# Reading a minibinder's interface with cerato-platanin

The target is cerato-platanin from the fungus Rhodofomes roseus: MFPYAYSLLLLAAAATPAIFAQTEVVVYQNLSPNYDVSSTSVSTVTCAALLNPPYKTFGELPYFPYLAGASFISEGGTAECGSCWQLTSANGTINVVLINHADNGFDVGHTAFNDLTDHGAFLYSSVNATATQLDASVCGL

The starting design is an 81-residue minibinder: SEELRRAIEETKQAVAELSVAHLKLENRLKETYNRELEAAKGDGEKLERVKAEREEVRKESDEVWPALMAAQSRLNELLAQ

Modelled complex:
Amino acid sequence: MFPYAYSLLLLAAAATPAIFAQTEVVVYQNLSPNYDVSSTSVSTVTCAALLNPPYKTFGELPYFPYLAGASFISEGGTAECGSCWQLTSANGTINVVLINHADNGFDVGHTAFNDLTDHGAFLYSSVNATATQLDASVCGL
Amino acid sequence: SEELRRAIEETKQAVAELSVAHLKLENRLKETYNRELEAAKGDGEKLERVKAEREEVRKESDEVWPALMAAQSRLNELLAQ
């Protein structure tokens, strides 16, 4: 009968903070820019250098009209340009590609906002959603 | 050119007409939403009728909005010439 050596297991209690769903605000944006207007030049958005060439307008983008800005996209564009994000609200889930800066959270156009909110654009100027980054290939960039 | 001016004027009219149609649908969405909230207080038959009406307004909105955006895009292209 061999005695088992008892090793002191250091249970590193990694204090995992209680994981709460992190919410991001998603703002309805229909003016500056209107992401649903296919003729809009990509030169007007923060990520323009990523997009042109080959894309000249929003309508040429593979994921149009599910285009978005985000607050973590800074002047001159960042590594997050062209990233793909899943946004989930109480009423829907959408994927968007980041092409622009937004002042707060995310901003999206009418089609994306209505898909996220079950046609709530007439009612809300913004909603809370959870945001999860996806592989960029999901949004076609 | 005269052809370009005519195209601009016709497209402006389409944008105006579709904008009005969109605003009317937004008002109907709001009105049917408010009636749905009221019906949810306990009139199940009324609730189902209002839900069906709101669904028809959603379908119309999903047709009108892309048409409005396409008309706006065409107007922008014409004005850039």

Two binder helices face a target surface made mostly of loops. On helix 1, L29, K30 and Y33 gather around target F122, with Y33 also reaching target L123. On helix 2, R58 forms a salt bridge with target D118, and D62 hydrogen-bonds to target H119. W65 lies against target D36 and H110, M69 touches target D36, and S73 and N76 make hydrogen bonds at the target's S38–S39 loop.

Every structure and outcome here comes from computer prediction, with nothing measured at the bench. Each design modifies the template, meaning the best design so far. Substitutions always refer to the binder.

## 1. What does E26Q+K30N+S73D do?

E26 grazes target F122, K30 lies against it, and S73 hydrogen-bonds to target S38 and S39.

Prediction: Binding is greatly reduced. Q26 settles against F122 and D73 still bonds to the serine loop, but N30 only skims F122 and L123. The shorter asparagine may cover the aromatic ring poorly, though its effect isn't isolated.

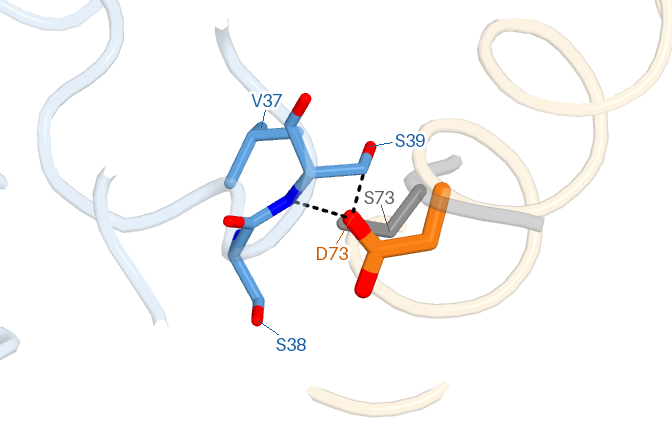
S73D beside target V37, S38 and S39, with the old side chain gray, the new one orange and target residues blue. Only one of the repeated predictions is pictured each time, with dashes for its possible hydrogen bonds; some don't hold up in repeat predictions, and the text doesn't count them.

## 2. How does H22F+L29V fare?

H22 brushes target H110, while L29 rests on target F122.

Prediction: The design is expected to bind more weakly. F22 meets H110 and F122, V29 meets F122 and L123, and binder Y33 bonds to target Y124. However, binder K30 and Y33 both leave F122, so the new contacts may come at the expense of better ones.

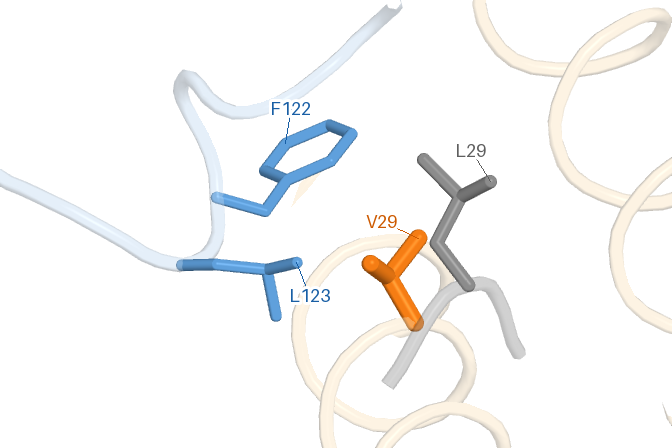
L29V with target F122 and L123.

## 3. What happens with E26I+L29S?

Both positions face target F122, E26 loosely and L29 closely.

Prediction: Binding falls sharply, and the binder cannot be placed with confidence. Small, polar serine plausibly removes nonpolar cover from F122, although isoleucine may also contribute.

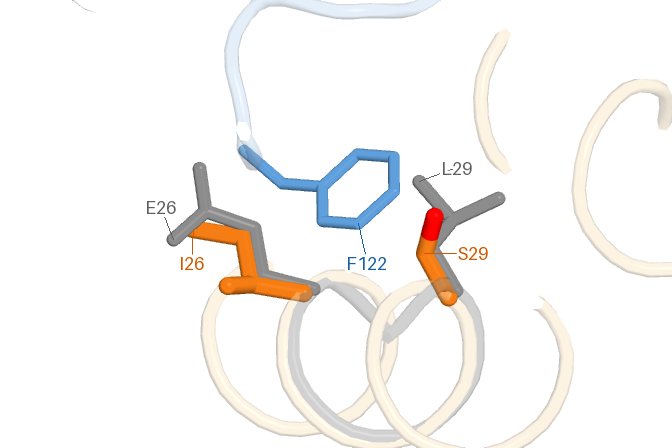
L29S and E26I near target F122, overlaid on the template's pose.

## 4. What comes of L23Q+K30L+Y33H?

L23 makes no lasting target contact. K30 touches target F122, and Y33 touches target F122 and L123.

Prediction: Binding is improved, and this becomes the template. Q23 stays out of contact, while L30 and H33 keep their predecessors' partners. Binder E26 closes on F122, although R58 loses its salt bridge and D62 loosens from target H119. Leucine may suit the phenyl ring better than charged lysine, but the credit cannot be divided.

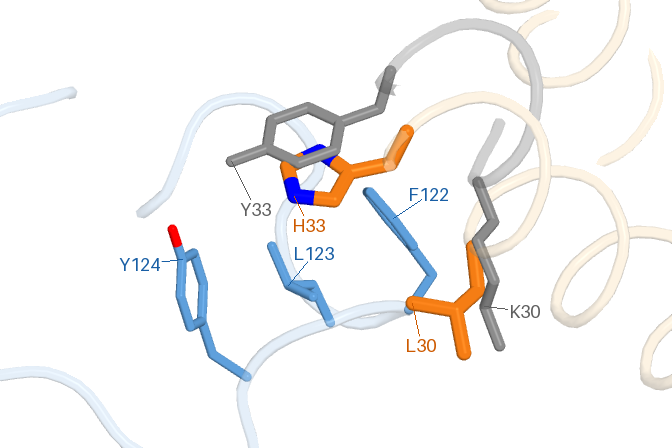
Y33H and K30L with target F122, L123 and Y124.

## 5. Where does E26R+D62N+E77K lead?

E26 lies against target F122, D62 grazes target H119, and E77 touches target S39.

Prediction: The complex is strongly destabilized in the model. R26 bonds to the F122 backbone, N62 bonds to H119, and K77 stays on S39. Meanwhile, binder Q72 leaves target V37 and S73 loses a backbone hydrogen bond to S39. All three substitutions shift the charge positive, which might disturb the fit.

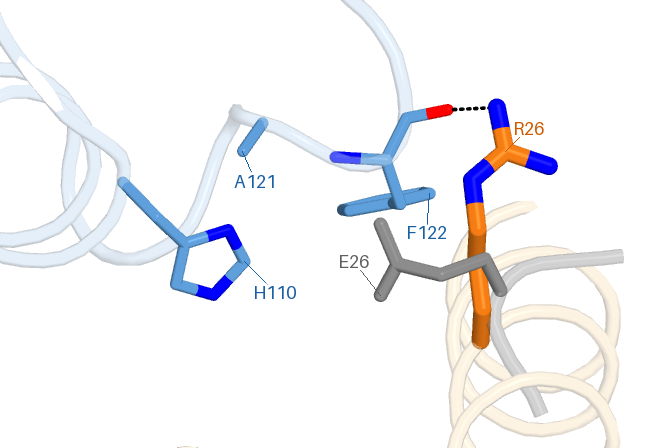
E26R with target H110, A121 and F122.

## 6. What is the effect of E26M+R28K?

E26 sits against target F122, whereas R28 has no steady partner on the target.

Prediction: This pair is expected to bind more tightly and becomes the template. M26 keeps the F122 contact, and K28 remains away from the target. A flexible, nonpolar methionine probably suits the ring better than a carboxylate does, though R28K could help indirectly.

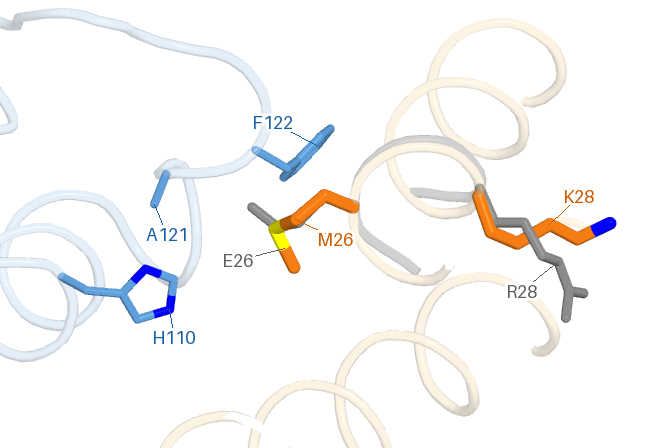
E26M and R28K, with target H110, A121 and F122.

## 7. How does L30V+H33R+D62R turn out?

L30 and H33 flank target F122, H33 also reaches target L123, and D62 brushes target H119.

Prediction: The combination is highly damaging to modelled binding, leaving no reliable pose. Valine shortens a nonpolar contact and the arginines add bulk and charge, any of which could be responsible.

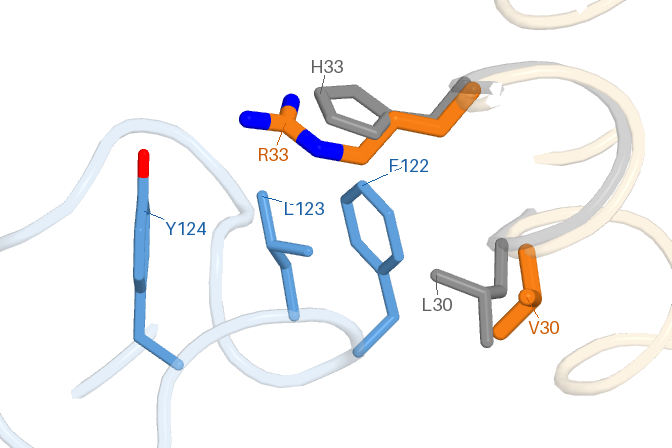
H33R and L30V overlaid on the template's pose, near target F122, L123 and Y124.

## 8. What does L30Q+R54Y+M69F change?

L30 rests on target F122, R54 skims it, and M69 lies against target D36.

Prediction: Binding is much reduced, and the binder's position becomes uncertain. Glutamine puts a polar group beside F122, and the new aromatic rings may be hard to accommodate, but the cause is unresolved.

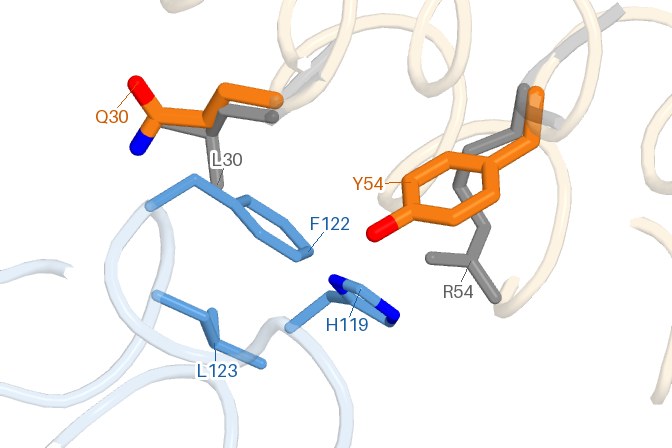
L30Q and R54Y overlaid on the template's pose, near target H119, F122 and L123.

## 9. What follows from H33L+R58N+W65L?

H33 contacts target F122 and L123, and R58 contacts target H119. W65 hydrogen-bonds to target D36 and lies against both it and target H110.

Prediction: These substitutions greatly diminish computed binding, and no dependable arrangement emerges. Leucine lacks tryptophan's broad face and hydrogen-bond donor, making W65L one plausible cause.

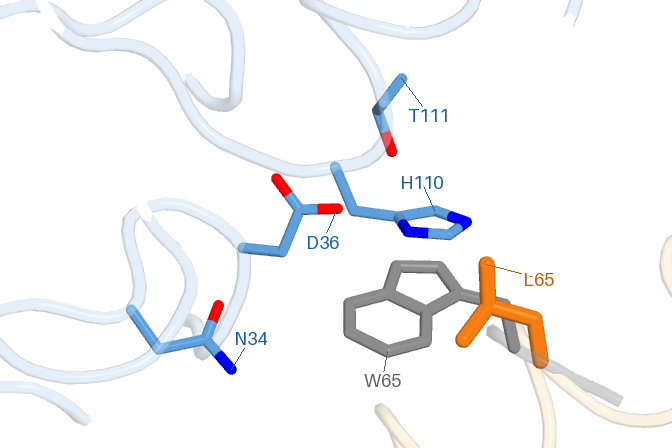
W65L overlaid on the template's pose, near target N34, D36, H110 and T111.

## 10. How does H22S+S73N compare?

H22 lightly touches target H110, while S73 hydrogen-bonds to target S38 and S39.

Prediction: Weaker binding is expected. S22 loses touch with the target, yet N73 bonds extensively to both serines. Either the light H110 contact matters or asparagine fits less comfortably; the contacts don't settle it.

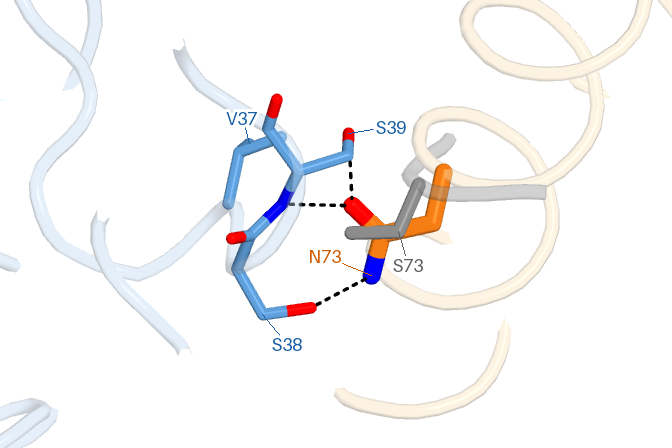
S73N with target V37, S38 and S39.

## 11. What does E31D+R58K+P66K bring?

R58 leans on target H119. Neither E31 nor P66 consistently touches the target.

Prediction: The substitutions stabilize the modelled complex, giving a new template. K58 keeps H119 and restores the salt bridge to target D118, while binder D62 regains its hydrogen bond to H119. This seems to outweigh binder E55 approaching the like-charged D118. D31 and K66 stay out of contact, although removing a proline may also steady helix 2.

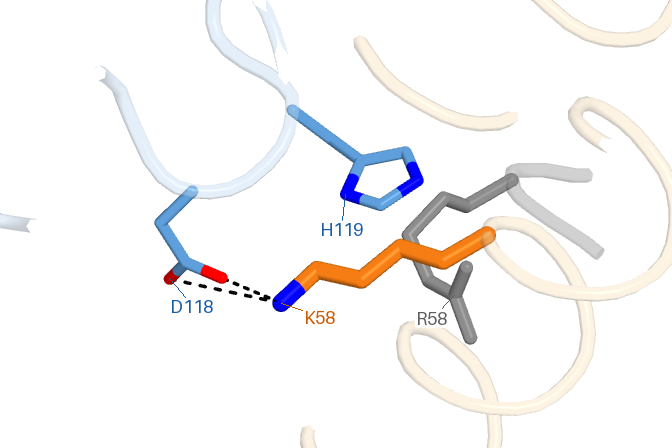
R58K with target D118 and H119.

## 12. What happens with L30R+K58L+E77T?

L30 touches target F122, K58 engages target D118 and H119, and E77 rests on target S39.

Prediction: Binding is reduced. R30 keeps F122 and bonds to its backbone, while T77 only grazes S39. L58 still touches H119 but cannot form a salt bridge, and binder D62 lets go of H119. Losing this polar network is a likely cost.

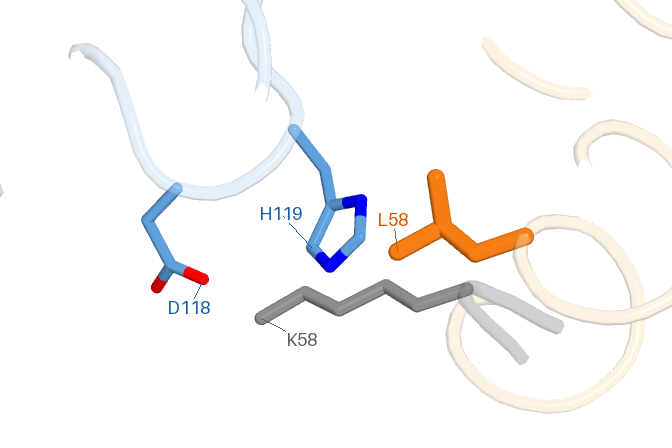
K58L with target D118 and H119.

## 13. How does M26I+L29R fare?

M26 and L29 both lie against target F122.

Prediction: The design should bind more weakly. I26 retains F122, but R29 turns to the backbone of target H119 and A121. Binder H22 reaches F122 as L30 and H33 leave it, with L30 moving to target L123. The new hydrogen bonds apparently don't repay the disrupted cluster.

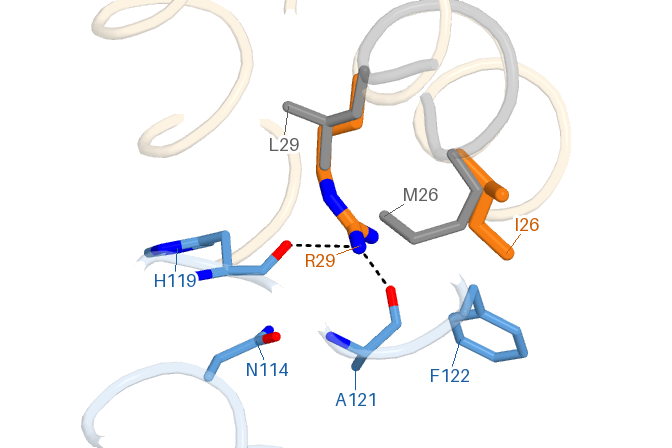
L29R and M26I with target N114, H119, A121 and F122.

## 14. What comes of L30M+W65L?

L30 contacts target F122, while W65 spans target D36 and H110 and hydrogen-bonds to D36.

Prediction: Binding drops steeply, with no trustworthy placement. This echoes design 9, which shares W65L. Since methionine keeps position 30 nonpolar, the missing tryptophan is the stronger suspect.

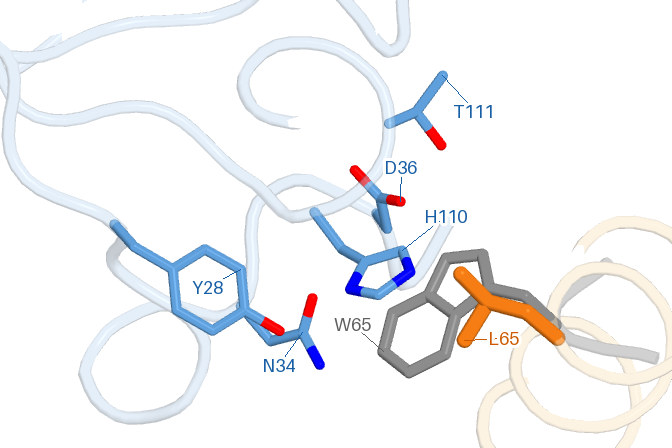
W65L overlaid on the template's pose, near target Y28, N34, D36, H110 and T111.

## 15. Where does L29I+S73P+E77D lead?

L29 rests on target F122, S73 bonds to target S38 and S39, and E77 touches S39.

Prediction: The set is very damaging to computed binding. I29 shifts to target H119, and binder H33 loses target F122 and L123. P73 touches target V37 without the old hydrogen bonds, and D77 loses contact. Both ends of the interface seem to suffer, and proline may also distort the helix.

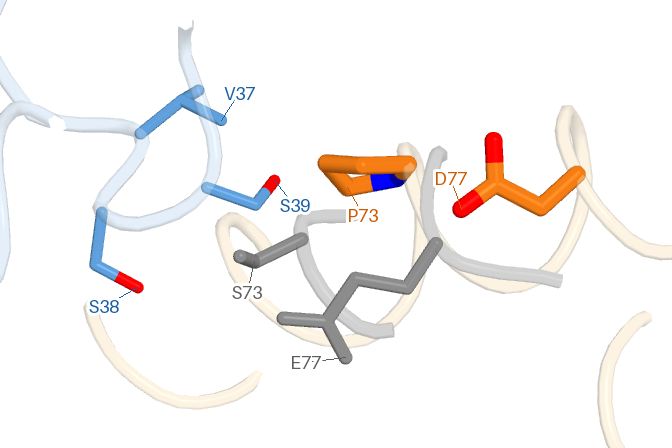
S73P and E77D with target V37, S38 and S39.

## 16. What is the effect of L29N+S73L?

L29 provides nonpolar contact with target F122, and S73 provides hydrogen bonds to target S38 and S39.

Prediction: Much weaker binding is expected. N29 bonds to the backbone of target H119, binder L30 and H33 slip off F122, and L73 merely brushes the serines. Each site probably receives the chemistry better suited to the other.

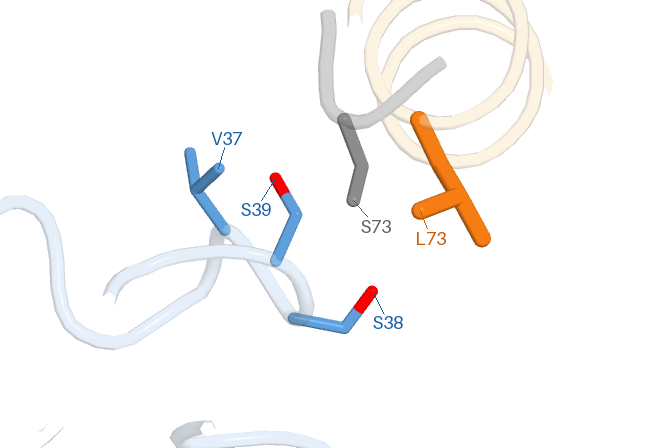
S73L with target V37, S38 and S39.

## 17. How does L29M+S73D+E77P turn out?

L29 meets target F122, S73 bonds to target S38 and S39, and E77 lies against S39.

Prediction: Binding is about unchanged, and the template stays. M29 touches both F122 and target H119, D73 bonds to both serines, and P77 makes no lasting contact. The essential chemistry appears preserved, which suggests that S73D alone does not explain design 1.

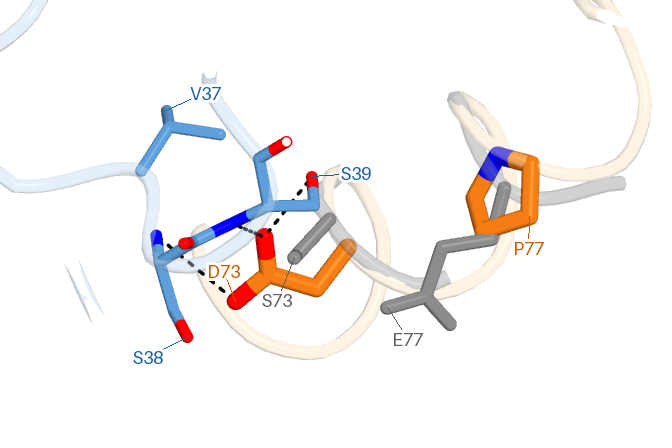
S73D and E77P with target V37, S38 and S39.

## 18. What does R54K+Q72L do?

R54 now forms a salt bridge and a backbone hydrogen bond with target D118. Q72 touches target V37.

Prediction: The pair is tolerated, with little change in modelled binding, so the template stays. K54 loses D118, L72 keeps V37, and binder E55 no longer crowds D118. Relief of that repulsion may offset the lost bridge.

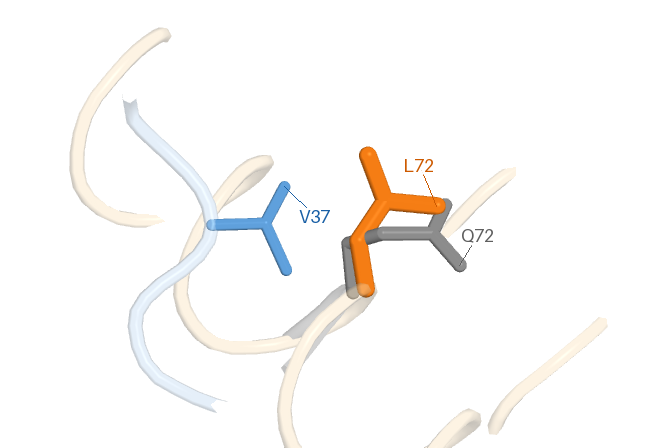
Q72L with target V37.

## The final design

The best overall is design 11, carrying L23Q+E26M+R28K+K30L+E31D+Y33H+R58K+P66K. It has a confidently modelled interface and is predicted to bind far more tightly than the starting design.

Its sequence is: SEELRRAIEETKQAVAELSVAHQKLMNKLLDTHNRELEAAKGDGEKLERVKAEREEVKKESDEVWKALMAAQSRLNELLAQ

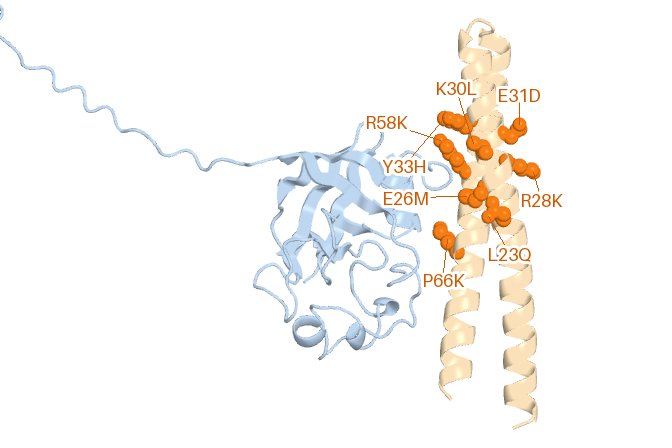
The final complex, with the target pale blue, the binder pale orange and side chains that differ from the start as orange spheres.

## What this target wants

Substitutions always came in groups, so individual preferences are inferred. The predictions favor a largely nonpolar cradle for target F122, built from binder M26, L29, L30 and H33. Methionine is tolerated at 29, whereas every design with a β-branched or polar replacement at 29 or 30 loses predicted binding.

On helix 2, they favor K58 pairing with target D118, D62 bonding to target H119, and W65 spanning target D36 and H110, with M69 alongside. Position 73 suits a small hydrogen-bonding residue for target S38 and S39: serine, or aspartate in the right company. Positions 54, 72 and 77 appear more forgiving.

The predictions argue against shrinking W65, putting leucine or proline at 73, and gaining hydrogen bonds at the expense of the nonpolar cover on target F122.